# Mutating a minibinder against an integrase catalytic domain-containing protein

The target is an integrase catalytic domain-containing protein from Pseudomonadota.

Target sequence: MLAGHWEGDLIKGAGNRSAVGTLIDRSTLFLMLVKMDDSTAEAALRGYSAAFAPLDPELLKTLTYDQGKEMALHKELAKATGMRIYFCDPHSPWQRGICENTNGLLRQYLPKGADLSVLSQRQLDMIAIEMNNRPRKTLGWRTPAQVFTENCKKQGIEINPAVALGL

Starting binder: QDQADKILDAFIDFAKENGVPSSDYDDLYNKMKRLIESGNPTEDEVSEVQRELSKFIAKVFKRQ

Structure prediction before any mutation:
Amino acid sequence: MLAGHWEGDLIKGAGNRSAVGTLIDRSTLFLMLVKMDDSTAEAALRGYSAAFAPLDPELLKTLTYDQGKEMALHKELAKATGMRIYFCDPHSPWQRGICENTNGLLRQYLPKGADLSVLSQRQLDMIAIEMNNRPRKTLGWRTPAQVFTENCKKQGIEINPAVALGL
Amino acid sequence: QDQADKILDAFIDFAKENGVPSSDYDDLYNKMKRLIESGNPTEDEVSEVQRELSKFIAKVFKRQ
Repeated sequence: MLAGHWEGDLIKGAGNRSAVGTLIDRSTLFLMLVKMDDSTAEAALRGYSAAFAPLDPELLKTLTYDQGKEMALHKELAKATGMRIYFCDPHSPWQRGICENTNGLLRQYLPKGADLSVLSQRQLDMIAIEMNNRPRKTLGWRTPAQVFTENCKKQGIEINPAVALGL
Repeated sequence: QDQADKILDAFIDFAKENGVPSSDYDDLYNKMKRLIESGNPTEDEVSEVQRELSKFIAKVFKRQ
């Protein structure tokens, strides 16, 4: 499986008053976390566009997203990133399995009922680095950062050493 | 190069924001900087820095 096929979702905080966006590469489990100023479509457009902007265009193939009003500007996001955006069938829960697994692990940092607005983008980036360097059973005990680097090299994508560190 | 500088700056800012003294992060910072500036690090060099960085981040968040 090639890198560049992402799953996206929104993790909500207490009373749905704060949120963090999650982007996970399906082939590698590589994680990016996105601070949302609010749960609007405009915040999601800005946040996800900013997260994808530094990546090689060959890593921007598809985004599969659970339905939500924060994706009302999905056509604009597709235009900004060059990605094709797909929405999960709400009656097909297996389509969200990768996000749900990673979201479960993320609750160590982002507990239910917490105010997630206290976390800066910098703190979220560091959490993603820590997560990307955890050995995962489904990856044969390699880390998402290791597998991401391997897949990018196989795809002829030049990897910035900082990305190799999980950043 | 600008991406690499931003990442190194973000690490420093993260450490400072969380009250980590420079004596606790300088060695790791310098390893990260050397790795990024080398342009062609070995797999062992990358893995060691990745492990140290992950442990440092987890430790900082556990202090909270």

All structures and binding effects here, however plausible, are computed rather than measured.

## 1. Position 17

Q: In helix 1, binder E17 packs against target R122 and forms a salt bridge with it. What does E to D at position 17 do?

A: It is predicted to weaken binding, so the starting design remains the running best. D17 only grazes R122, and binder F14 loses its contact there too. The charge is unchanged, so the missing bridge and packing are the likely cost.

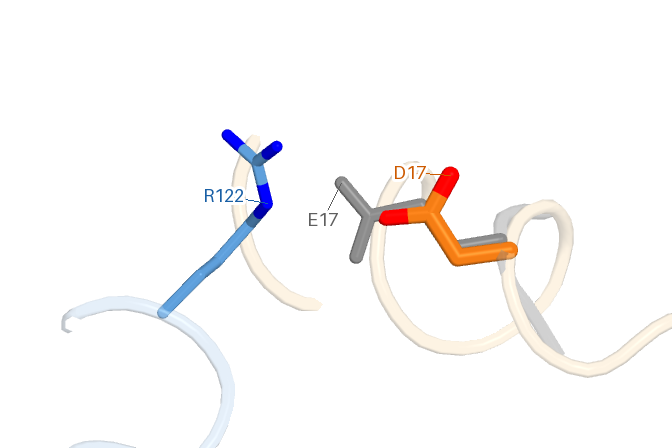
E to D at position 17 beside target R122, with the old side chain gray, the new one orange and target residues blue. Throughout, dashed lines are the polar contacts of just the one model drawn; only those that persist from model to model count as bonds in the text.

## 2. Position 35

Q: Binder L35, in helix 2, rests against target L165. How does L to I at position 35 fare?

A: The mutation is predicted to be advantageous and is carried forward. I35 still meets L165, while binder S47 and Q50 gain hydrogen bonds to target Q146 and binder S54 reaches target N133. The different branching may subtly reseat the helices.

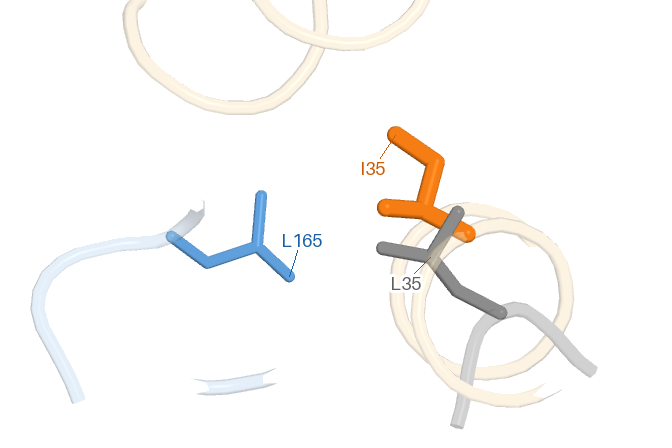
L to I at position 35, with target L165.

## 3. Position 17

Q: Binder E17 still pairs with target R122. What follows from E to Q at position 17?

A: Binding is predicted to weaken, and E17 stays. Q17 merely brushes target S120 and Q123, and the hydrogen bonds to target Q146 disappear. A neutral amide cannot form the salt bridge, which probably explains the loss.

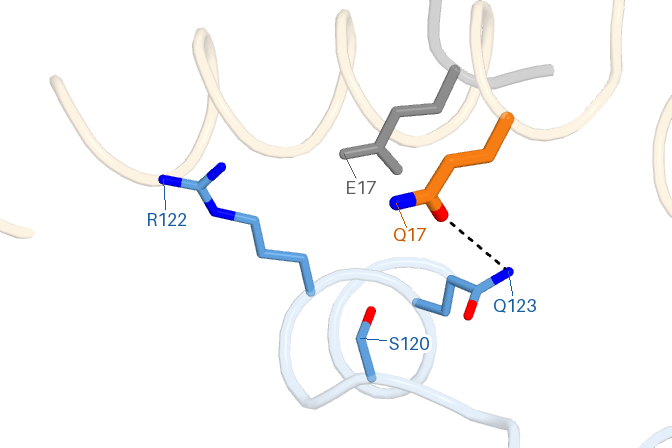
E to Q at position 17, with target S120, R122 and Q123.

## 4. Positions 47 and 57

Q: In helix 3, binder S47 hydrogen-bonds to target Q146, and binder I57 lies against target M126, I129 and E130. What about S to N at position 47 with I to F at position 57?

A: The pair is predicted to be damaging and is dropped. F57 keeps the same partners, N47 has no stable one, and binder E17 loses its salt bridge. Either mutation could be responsible.

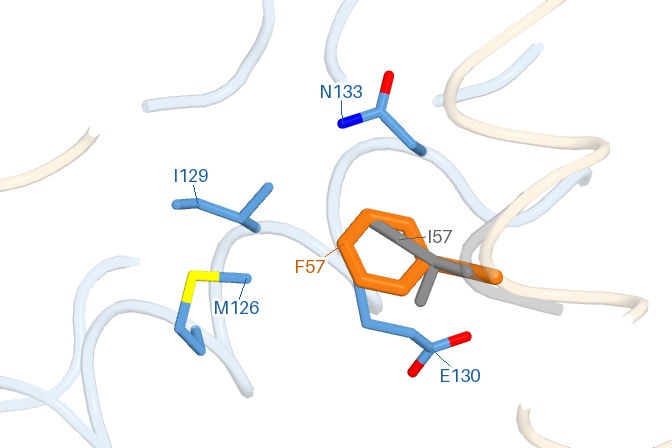
I to F at position 57, with target M126, I129, E130 and N133 and the old binder overlaid on the new pose.

## 5. Positions 10 and 47

Q: Binder A10, in helix 1, hardly reaches target R122 and M126, while binder S47 bonds to target Q146. How does A to F at position 10 fare with S to Q at position 47?

A: This variant is predicted to weaken binding greatly and is set aside. F10 contacts target R122, D125 and M126, but Q47 loses the hydrogen bond. The ring may be too bulky, though its effect is not isolated.

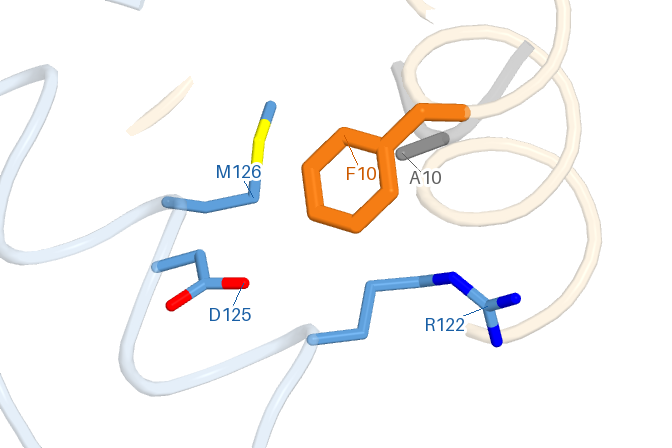
A to F at position 10, with target R122, D125 and M126.

## 6. Positions 1 and 7

Q: Q1, at the binder's tip, grazes target N160, and I7 in its first helix meets target L167. What comes of Q to S at position 1 with I to L at position 7?

A: Together they are predicted to strengthen binding, and both are kept. S1 remains marginal, L7 reaches target A162 and L165 as well as L167, and binder S54 gains a hydrogen bond to the backbone of target E130. Broader hydrophobic packing is a plausible reason, but neither mutation is tested alone.

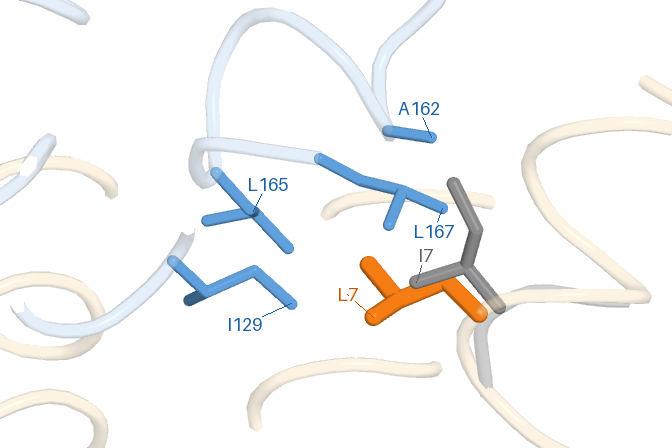
I to L at position 7, with target I129, A162, L165 and L167.

## 7. Position 1

Q: Binder S1 lightly touches target N160. What does S to R at position 1 do?

A: It is predicted to be damaging, so S1 remains. R1 finds no lasting partner, and the contacts offer little explanation.

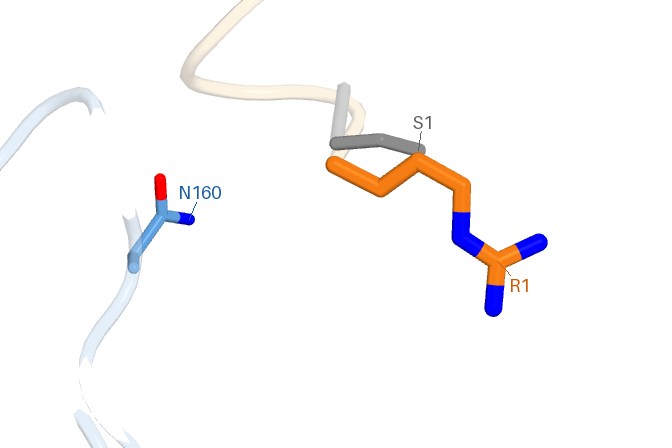
S to R at position 1, with target N160.

## 8. Position 3

Q: Binder Q3, in helix 1, skims target P54, N160, A162, V163 and L167. What about Q to V at position 3?

A: Weaker binding is predicted, and Q3 is retained. V3 does settle against N160, so lost contact is no clear explanation. Valine's poorer fit in helices may contribute.

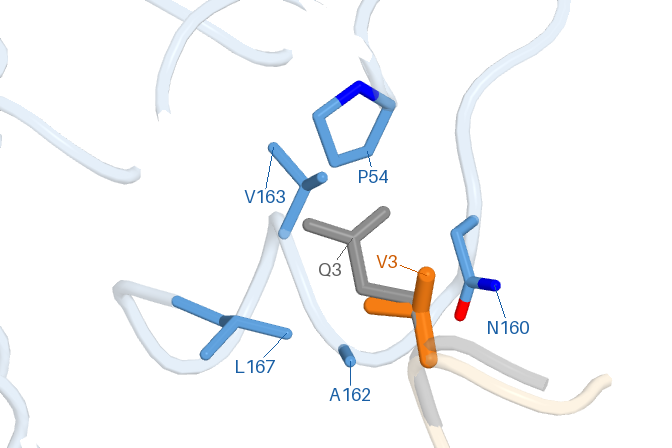
Q to V at position 3, with target P54, N160, A162, V163 and L167.

## 9. Position 35

Q: Binder I35 sits against target L165. How does I to P at position 35 fare?

A: It is predicted to be highly damaging and is discarded. Neither P35 nor binder M32 holds L165, and binder Q50 meets L165 but loses its bond to target Q146. Proline lacks a backbone NH and probably distorts helix 2.

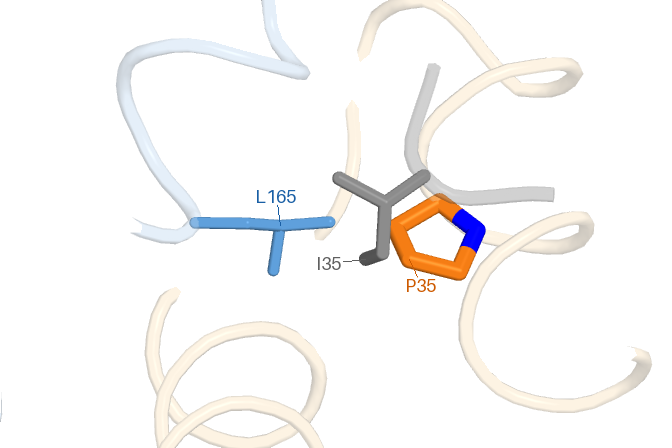
I to P at position 35, with target L165.

## 10. Positions 32 and 61

Q: Binder M32, in helix 2, contacts target L165, and binder F61, in helix 3, covers target Y109, Q123 and I127. What follows from M to L at position 32 with F to I at position 61?

A: Binding is predicted to weaken sharply, so neither is kept. L32 scarcely reaches L165, I61 loses Q123, and binder Q50 and S54 each lose a hydrogen bond. Both replacements are hydrophobic, suggesting that reach and shape matter at one or both sites.

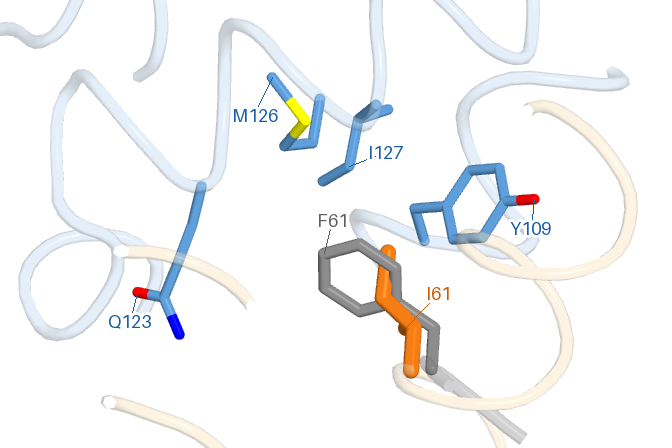
F to I at position 61, with target Y109, Q123, M126 and I127.

## 11. Positions 50 and 54

Q: In helix 3, binder Q50 lies against target N133 and hydrogen-bonds to target Q146 and the A164 backbone, while binder S54 bonds to target E130. What about Q to E at position 50 with S to N at position 54?

A: The variant is predicted to be severely damaging and is dropped. It cannot be placed reliably on the target, so its contacts are unknown. One possible cause is that glutamate lacks glutamine's side-chain hydrogen-bond donor, though N54 may also contribute.

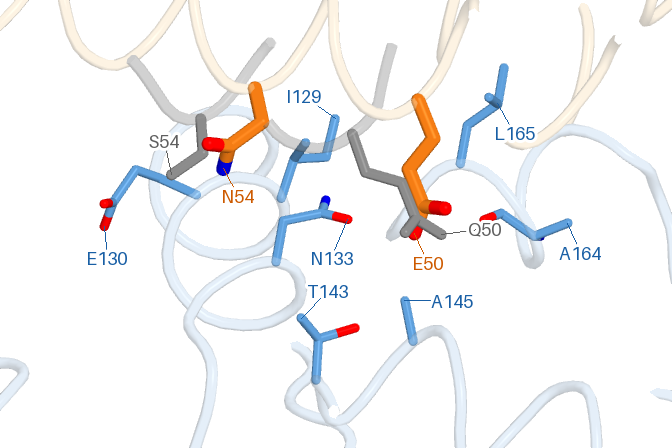
Q to E at position 50 and S to N at position 54, with target residues including E130, N133 and A164.

## 12. Position 10

Q: Binder A10 makes only glancing contact with target R122 and M126. What does A to L at position 10 do?

A: It is predicted to strengthen binding and joins the running best. L10 nestles against target R122, D125 and L167, and binder Q3 gains contact with target P54. Filling spare room probably outweighs the loss of binder E17's packing and binder S54's bond to the target backbone.

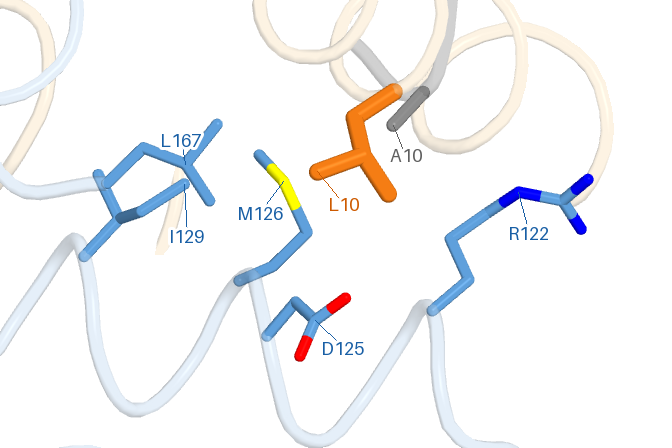
A to L at position 10, with target R122, D125, M126, I129 and L167.

## 13. Positions 7 and 49

Q: Binder L7 touches target A162, L165 and L167, and binder V49, in helix 3, also meets L165. How does L to F at position 7 fare with V to Y at position 49?

A: Much weaker binding is predicted, and the running best stands. F7 trades A162 and L165 for target I129, Y49 covers L165 and L167, and binder Q3, K6 and M32 lose contacts. One or both rings may crowd this patch.

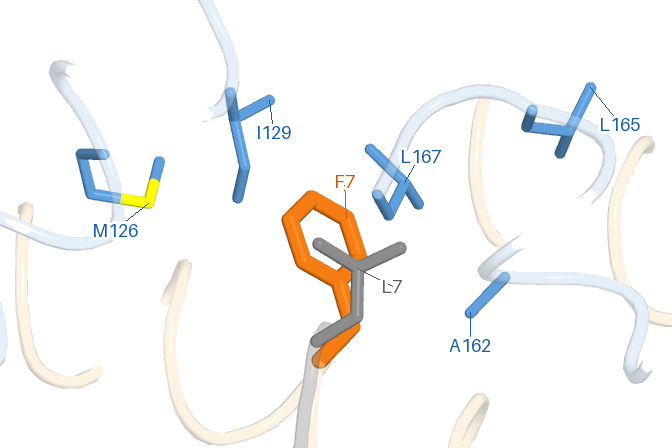
L to F at position 7, with target M126, I129, A162, L165 and L167.

## 14. Positions 17 and 54

Q: Binder E17 bridges to target R122, while binder S54 bonds to target E130 and touches target N133. What comes of E to D at position 17 with S to G at position 54?

A: The pair is predicted to be tolerated, with no clear gain, and is not adopted. G54 makes little contact, but this time D17 keeps the salt bridge. That may explain the contrast with variant 1, although other binder residues differ too.

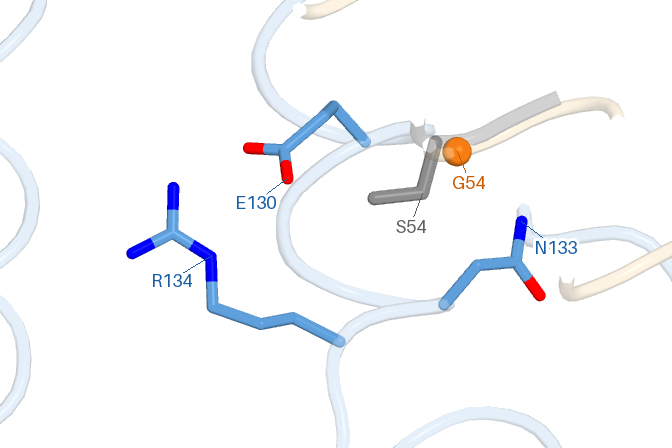
S to G at position 54, with target E130, N133 and R134.

## 15. Position 11

Q: Binder F11, in helix 1, brushes target M126. What about F to Y at position 11?

A: Predicted binding is about the same, and F11 stays. Y11 is just as peripheral, so its hydroxyl probably adds little.

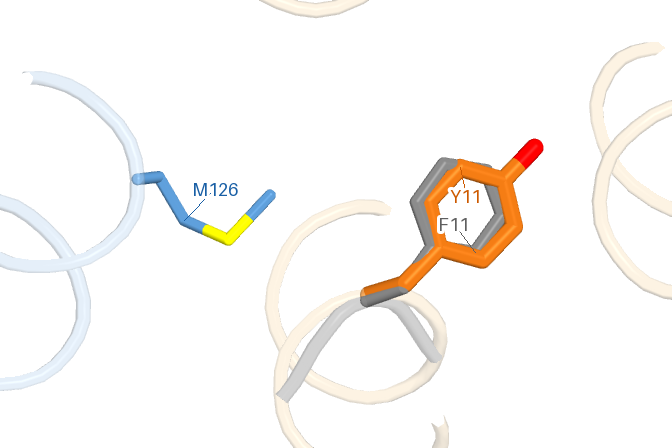
F to Y at position 11, with target M126.

## 16. Position 54

Q: Binder S54 hydrogen-bonds to target E130 and rests on target N133. What does S to R at position 54 do?

A: It is predicted to be tolerated, leaving the running best unchanged. R54 contacts both residues and forms a salt bridge with E130, but also presses against positively charged target R134. Attraction and repulsion may cancel.

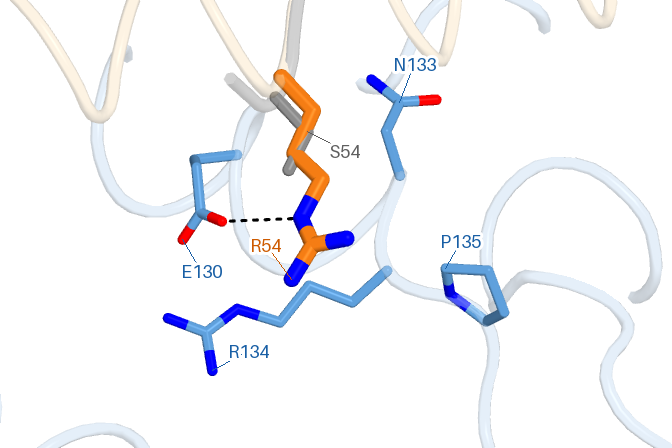
S to R at position 54, with target E130, N133, R134 and P135.

## What the predictions favor

The overall best is variant 12, which carries the new residues S1, L7, L10 and I35. It has a confidently modelled interface and is predicted to bind far better than the start.

Final binder: SDQADKLLDLFIDFAKENGVPSSDYDDLYNKMKRIIESGNPTEDEVSEVQRELSKFIAKVFKRQ

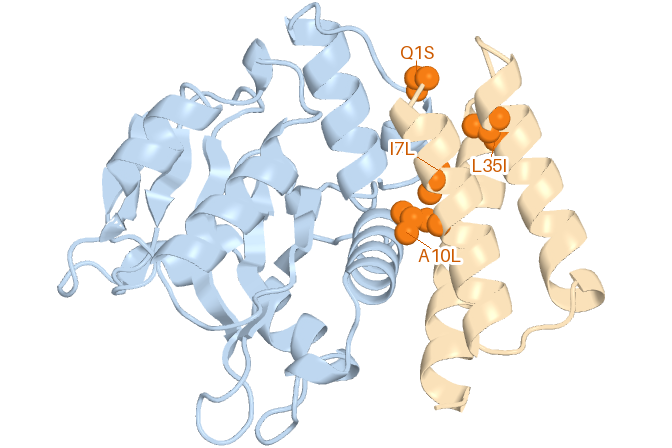
The final complex, with the target pale blue, the binder pale orange and side chains that differ from the start as orange spheres.

The predictions favor nonaromatic hydrophobic side chains around target L165 and L167: binder L7, M32, I35 and V49, with L10 extending toward target R122 and D125. Along the target helix bearing M126, I127 and I129, binder F14, L53, I57 and F61 supply further hydrophobic packing.

Among polar contacts, they favor an acid at binder position 17 that joins D13 in bridging to target R122. The best design also keeps a hydrogen-bond donor, Q50, facing target Q146 and the A164 backbone. Binder position 54 appears more permissive, and position 11 accepts either F or Y.

On the binder, the predictions argue against proline at 35, glutamine at 17, valine at 3 and arginine at 1. Aromatic rings at 7, 10, 49 or 57, amides at 47 or 54, an acid at 50 and shorter side chains at 32 or 61 also warrant caution, though each appears only in a paired variant.